Biochemist: The target is HigA, the antitoxin to HigB, from Betaproteobacteria: MSRMHNPPHPGEVLREWLPEDMTVTQAAKALQISRVMLSKVLNARAGVTASMALRLAAWLGTSPELWLGMQTQFDLWQAEQQPAPAIQPLERRAA

The starting design is an 89-residue minibinder: MRRVLRFRRRSGEVVDIVYDLQEKGRFVFIAVAVESDEEEEIVRAIVREFAREKGLNPDMRMVRTPKHAVFAVEVDGVTFLIQFVEEEQ

Backbone model:
């Protein structure tokens, strides 16, 4: 079975995870980041870094793997839309 | 890892739902090859079965993305990403 097909950006999931009545300003303050940075993540203009994943996990009571796993799936999908380089597998002699 | 869930639809029909599961640490990716209007029920059943097999607390937090058939689920520190995919085009 292949990887996730056309996965959402983690920002889409984060938007759904947040309370409906919470503003971006309030969330950014809770996360101790700039509003601009959070807005970029929510609008899929920036990815979730390990630092951001730890902040989100602490704040929202999730694992950091929720956010980093989504980011990994998104990044792999994006990279796979490019032509694959011709990389030969490493050959090793049997011991 | 290919797996099968015996699932009872709202109609009462019992079907076998085939899905692929990949586990890495506390992260689990699942691809479900079925079209259904019972996606949430299927996701809950899959995750509940996994939690039972691993001895996890089955309390789950779940969201579905509005534009994708992708569910993000957290159970006892384990993260699931479950995607419903078309089998063939």
């Amino acid at each position: 079975m292949s990887r996730m097909h056309n996965p959402p950006h983690p920002g889409e999931v984060l938007r759904e995870w947040l309370p409906e009545d919470m503003t971006v300003t309030q969330a950014a303050k809770a996360l101790q980041i700039s509003r601009v940075m959070l807005s970029k993540v929510l609008n899929a203009r920036a990815g979730v870094t390990a630092s951001m994943a730890l902040r989100l996990a602490a704040w929202l009571g999730t694992s950091p793997e929720l956010w980093l796993g989504m980011q990994t799936q998104f990044d792999l999908w994006q990279a796979e839309q490019q032509p694959a380089p011709a990389i030969q597998p490493l050959e090793r002699r049997a011991a | 890892m290919r797996r099968v869930l015996r699932f009872r639809r709202r109609s009462g029909e019992v079907v076998d739902i085939v899905y692929d599961l990949q586990e890495k640490g506390r992260f689990v990716f699942i691809a479900v090859a079925v079209e259904s209007d019972e996606e949430e029920e299927i996701v809950r059943a899959i995750v509940r079965e996994f939690a039972r097999e691993k001895g996890l607390n089955p309390d789950m937090r779940m969201v579905r993305t509005p534009k994708h058939a992708v569910f993000a689920v957290e159970v006892d520190g384990v993260t699931f990403l479950i995607q419903f995919v078309e089998e063939e085009q």

Where do they meet?

Structural biologist: The site on HigA combines its N-terminal loop, including M4 and P8, a helix bearing V13, E16 and W17, and a loop and helix running from T62 to Q73. The binder lays several strands against it. All the structures and binding outcomes here come from computation rather than experiment. Each step makes a substitution in the baseline, the best design so far.

Biochemist: The first step is R to M at position 61, in strand 4. The arginine rests against HigA's W17 and hydrogen-bonds to the backbone of its L60. Is the variant an improvement or a regression?

Structural biologist: A predicted regression, so the start remains the baseline. The variant cannot be placed reliably on the target. Methionine's side chain cannot donate that hydrogen bond, which may be part of the cost.

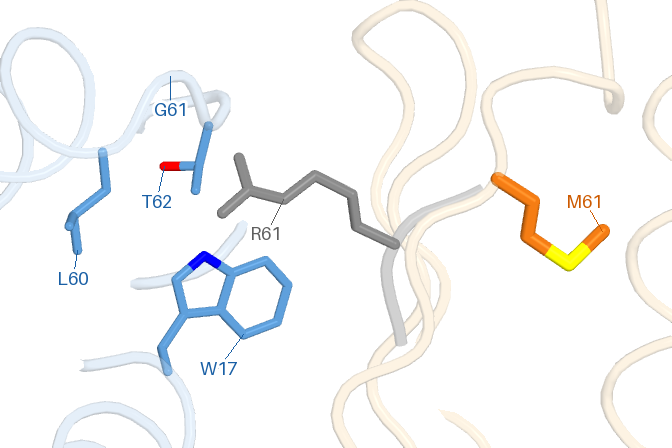
R to M at position 61, overlaid on the baseline pose, with the old side chain gray, the new one orange and target residues W17, L60, G61 and T62 blue. These views use one predicted model apiece and draw its polar contacts as dashes; a bond that most other predictions lack is treated as absent in the text.

Biochemist: Next is T to G at position 79, in strand 6. The threonine hydrogen-bonds to HigA's S63 and L66 backbone, and leans on L66. True or false: the binder no longer binds as well as the baseline.

Structural biologist: False; it is predicted to bind far better, and this becomes the baseline. Glycine only grazes those two residues, but the binder's R26 and F27 now meet HigA's E65, and its Q22 hydrogen-bonds to the target's S2 backbone. Removing the branched side chain may let the surfaces settle together in a way that outweighs the lost bonds.

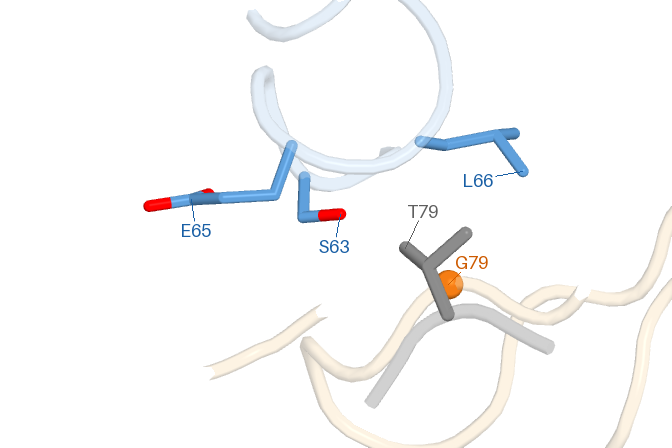
T to G at position 79, with target residues S63, E65 and L66.

Biochemist: How would you describe the impact of V to W at position 63? This strand 4 valine sits against HigA's E16 and W17.

Structural biologist: Strongly negative, by prediction. Tryptophan reaches the target's W17, T62 and L66, but the binder's R61 shifts its backbone hydrogen bond from HigA's W17 to G61. The binder's P66 also leaves target E16, and its H68 loses a bond to target N6. The bulky ring probably displaces its neighbours.

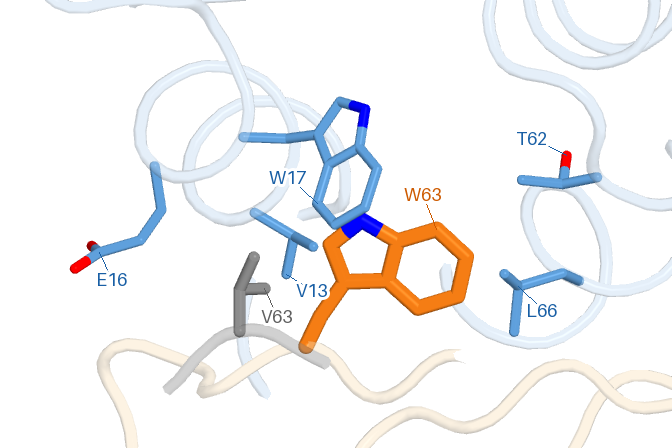
V to W at position 63, with target residues V13, E16, W17, T62 and L66.

Biochemist: The binder's F29, in strand 3, lies against HigA's S2, R3 and M4. Say what F to A at position 29 does to the interaction.

Structural biologist: It tightens the modelled interaction and is carried forward. Alanine only brushes the target's M4 and Q73, and the binder's Q22 loses its bond to target S2. Those losses don't explain the gain, though the ring may have crowded HigA's N-terminal loop.

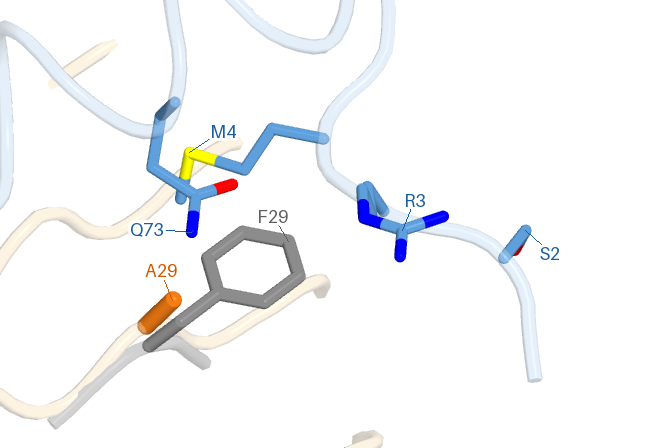
F to A at position 29, with target residues S2, R3, M4 and Q73.

Biochemist: Take F to D at position 80, in strand 6, where the phenylalanine scarcely reaches HigA's L66. Improvement or regression?

Structural biologist: A large predicted regression, with no dependable bound arrangement. Side chains alternate faces along a strand, so this one probably points into the binder's core, where a charge could disrupt the fold.

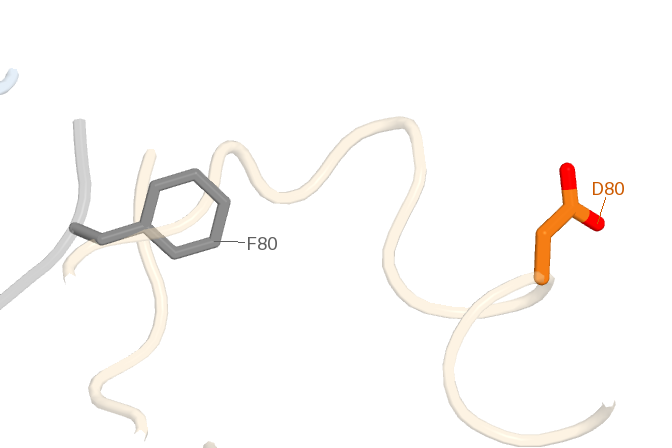
F to D at position 80, overlaid on the baseline pose.

Biochemist: The binder's F27, in strand 3, covers HigA's E65, G69, M70 and Q73. True or false: with F to R at position 27, binding falls short of the baseline.

Structural biologist: True, it is expected to bind far less well, and its placement becomes uncertain. HigA's G69 has no side chain, leaving a shallow patch on the helix that likely suits a flat ring better than a flexible, charged chain.

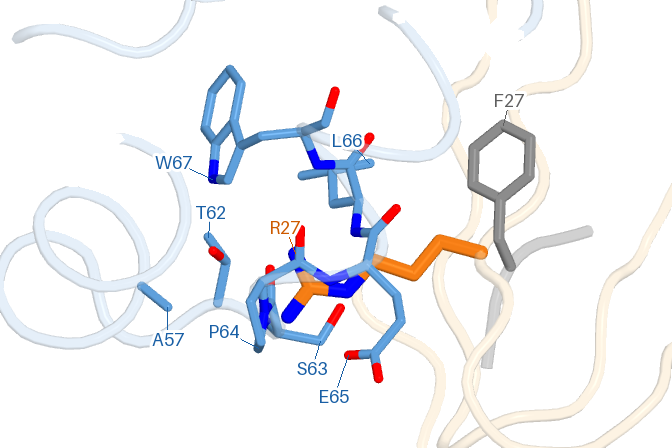
F to R at position 27, overlaid on the baseline pose, with target residues including S63, E65 and L66.

Biochemist: In this baseline, the binder's R61 lies on HigA's W17 and hydrogen-bonds to its backbone. What is the impact of R to E at position 61?

Structural biologist: Very negative, the prediction suggests. Glutamate still touches W17 and forms a hydrogen bond with it, and the binder's F27 gains target L66. But glutamate cannot donate to a backbone carbonyl as arginine can, and its charge may sit poorly near HigA's E16.

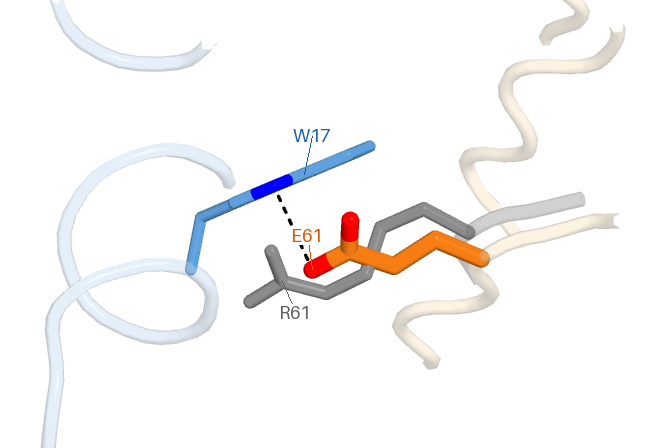
R to E at position 61, with target residue W17.

Biochemist: What does I to V at position 30 do to the interaction? This strand 3 isoleucine has only glancing contact with HigA's M4.

Structural biologist: Nothing notable; the computed interaction holds, and the baseline stays. Valine makes the same marginal contact and, being similarly branched and nonpolar, probably supports the strand equally well.

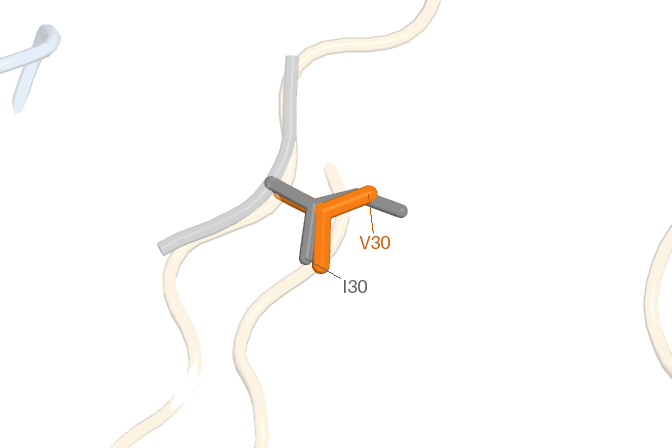
I to V at position 30 of the binder.

Biochemist: Is K to R at position 67 an improvement or a regression? The lysine is in a loop, just skimming HigA's E12.

Structural biologist: Neither; it is predicted to perform on par and isn't kept. Arginine also only skims E12, so it seems to make no better use of the opposite charge.

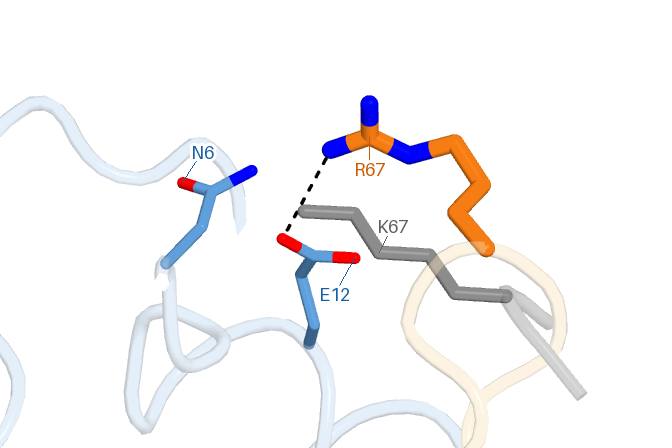
K to R at position 67, with target residues N6 and E12.

Biochemist: Now I to R at position 82, a strand 6 residue that hardly meets HigA's M4. True or false: the binder no longer binds as well.

Structural biologist: True, predicted binding is far poorer, and no trustworthy complex emerges. Like the binder's F80, this isoleucine probably faces inward, so a charge here could upset the sheet that presents the binding surface.

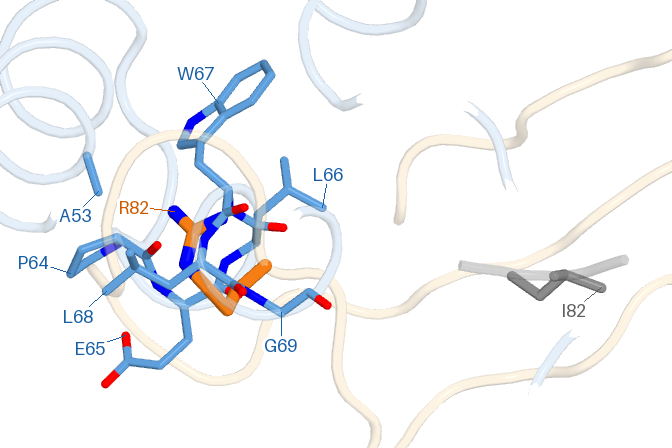
I to R at position 82, overlaid on the baseline pose, with target residues including E65, L66 and W67.

Biochemist: How would you describe V to R at position 63, replacing the valine that rests on HigA's E16 and W17?

Structural biologist: Negative, most likely, going by the prediction. Arginine keeps both contacts and adds a hydrogen bond to the E16 backbone, but the binder's A72 loses the target's V13. As with tryptophan, a larger residue seems to gain locally while spoiling the fit nearby.

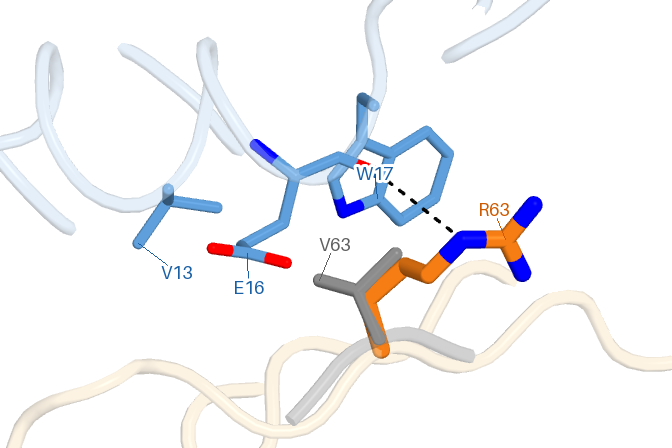
V to R at position 63, with target residues V13, E16 and W17.

Biochemist: The binder's loop residue R26 forms a salt bridge with HigA's E65. Say what R to G at position 26 does.

Structural biologist: Little; the modelled interaction holds, and the baseline keeps arginine. Glycine loses the bridge, while the binder's F27 trades target E65 for L66. Exposed salt bridges often contribute little because water competes for both charges, which may apply here.

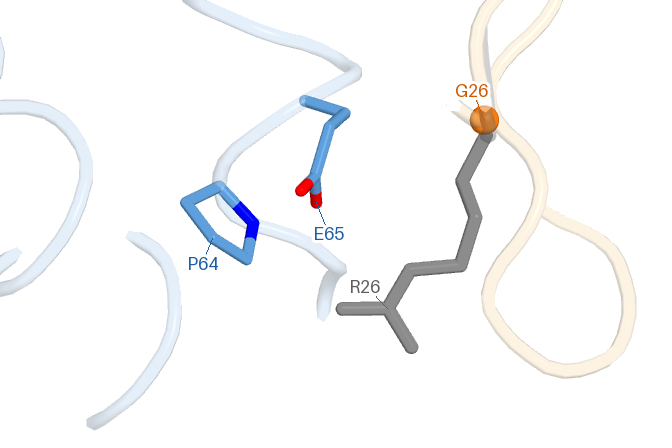
R to G at position 26, with target residues P64 and E65.

Biochemist: And K to R at position 24, in strand 2, where lysine has no consistent target contact? Improvement or regression?

Structural biologist: Neither; computed binding is level, so lysine stays. Arginine finds no steady partner either and preserves the charge.

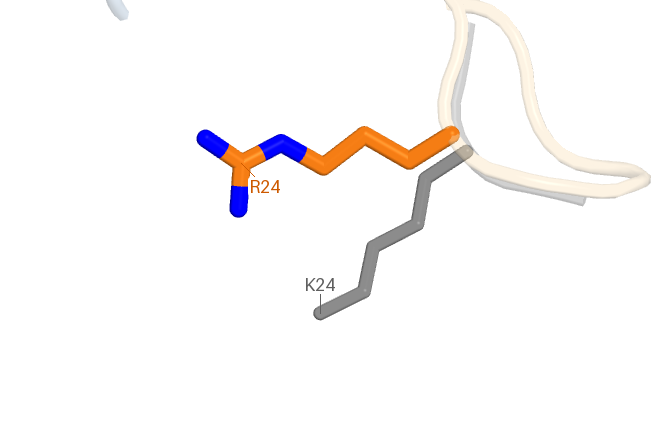
K to R at position 24 of the binder.

Biochemist: Consider F to L at position 27, replacing the ring that spans HigA's E65, G69, M70 and Q73. True or false: binding is weaker than the baseline's.

Structural biologist: True, it is predicted to be much weaker. Of that patch, leucine retains only G69. The binder's V70 gains target M4, but its A72 loses target V13. Being nonpolar is apparently not enough without the ring's breadth.

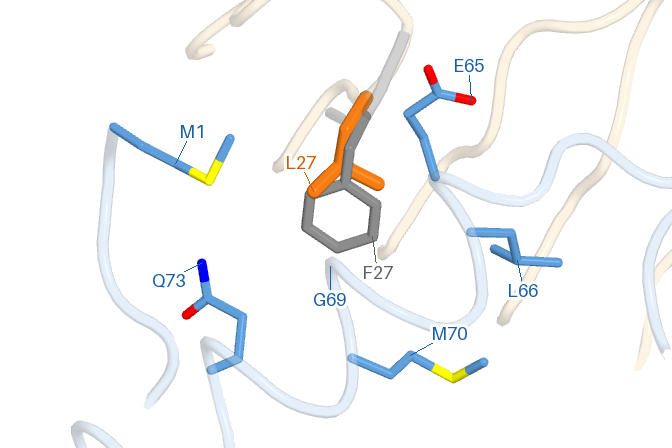
F to L at position 27, with target residues including E65, G69, M70 and Q73.

Biochemist: What is the impact of F to H at position 27, against that same patch?

Structural biologist: Strongly negative in the prediction. Histidine also holds only the target's G69. It is aromatic, but smaller and more polar. Together with arginine and leucine, it suggests that this patch needs a side chain both broad and hydrophobic.

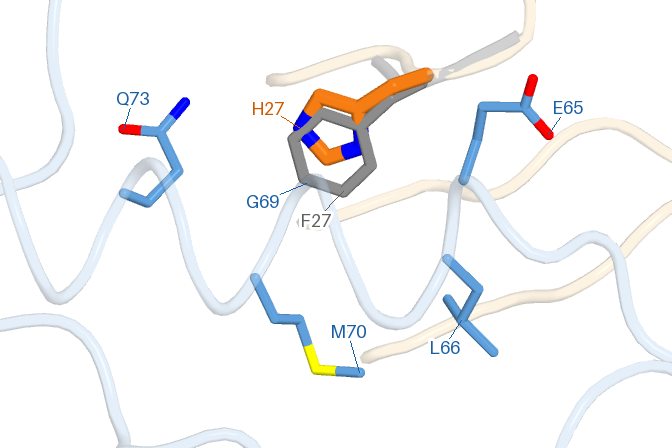
F to H at position 27, with target residues E65, L66, G69, M70 and Q73.

Biochemist: Say what R to Y at position 61 does, given the arginine's packing and backbone bond with HigA's W17.

Structural biologist: It greatly loosens the modelled interaction. Tyrosine lies against W17 without the hydrogen bond, and the binder's A72 parts from target V13. Methionine, glutamate and tyrosine all seem to lack arginine's combination of reach, positive charge and hydrogen-bond donors.

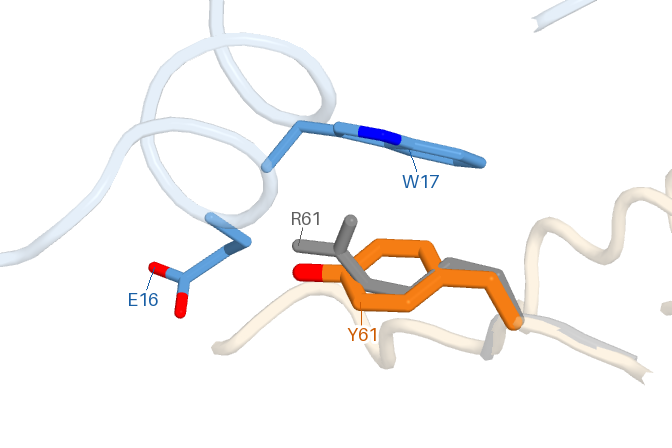
R to Y at position 61, with target residues E16 and W17.

Biochemist: E to D at position 35 changes a loop residue with no lasting hold on HigA. Is that an improvement or a regression?

Structural biologist: Neither; expected binding is on par, and the baseline stands. Aspartate likewise makes no stable contact, so shortening the side chain probably goes unnoticed at the interface.

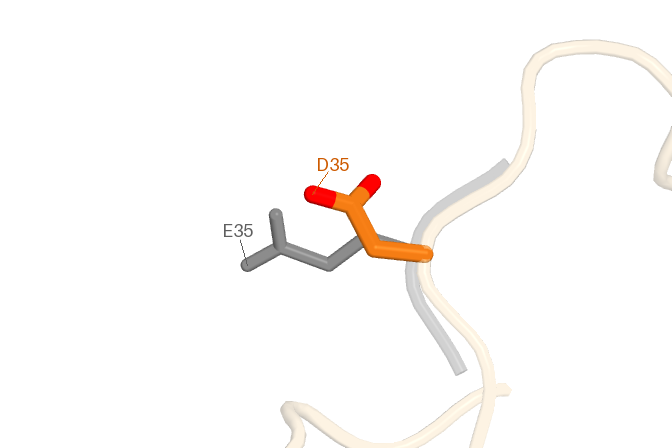
E to D at position 35 of the binder.

Biochemist: The binder's V70, in strand 5, sits on HigA's P8. True or false: with V to A at position 70, it no longer binds as well.

Structural biologist: False; predicted binding improves, and this becomes the baseline. Alanine still meets P8. The binder's H68 gains packing against target P7 and its L81 against target P8, although its Q83 stops packing against target H5. The smaller side chain may let the two prolines nestle closer to the sheet.

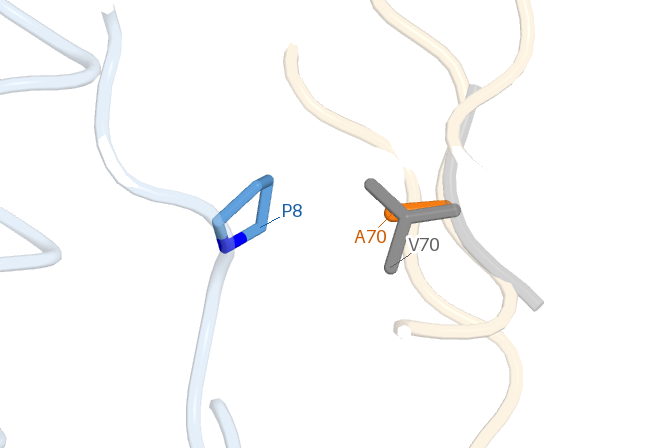
V to A at position 70, with target residue P8.

Biochemist: How would you describe R to L at position 64, in strand 4, where arginine only grazes HigA's E16?

Structural biologist: Most likely negligible, by prediction, so it isn't adopted. Leucine has equally little contact with E16, probably because this position points away from the binding face.

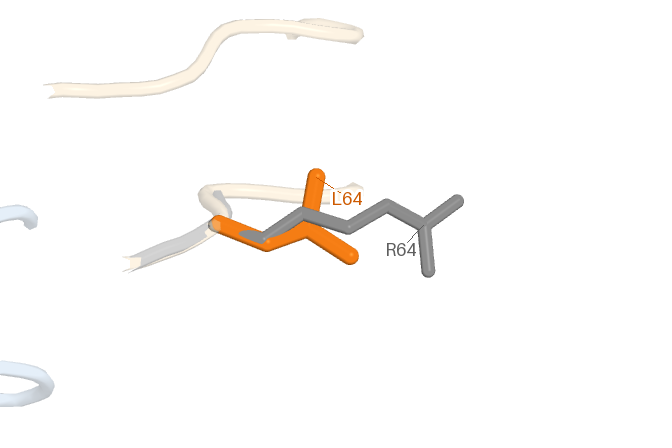
R to L at position 64 of the binder.

Biochemist: Which design is best overall?

Structural biologist: The one combining T to G at position 79, F to A at position 29 and V to A at position 70. It has a confidently modelled interface and is predicted to bind far better than the start. Its sequence is: MRRVLRFRRRSGEVVDIVYDLQEKGRFVAIAVAVESDEEEEIVRAIVREFAREKGLNPDMRMVRTPKHAAFAVEVDGVGFLIQFVEEEQ

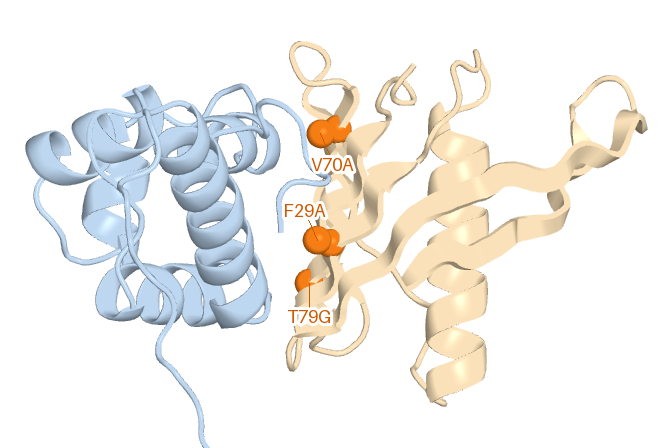
The whole final complex, with HigA pale blue, the binder pale orange and the side chains that differ from the start as orange spheres.

Biochemist: So what does HigA want from a binder?

Structural biologist: The predictions favor a broad hydrophobic ring at binder position 27, over the target's G69 and M70. Against HigA's W17, they favor arginine at 61, able to bond to the backbone, and a compact valine at 63. The binder's T65, H68, A72 and L81 add packing, while its E74 and Q83 hydrogen-bond to target S63 and the H5 backbone respectively, though no step tests those positions.

They also favor small residues at three places on the binding face: glycine at 79 and alanine at 29 and 70, probably to give the target room. Changes at peripheral positions make little predicted difference. What they disfavor is extra bulk at 63, replacing the binder's F27 or R61, and charges at the probably buried positions 80 and 82.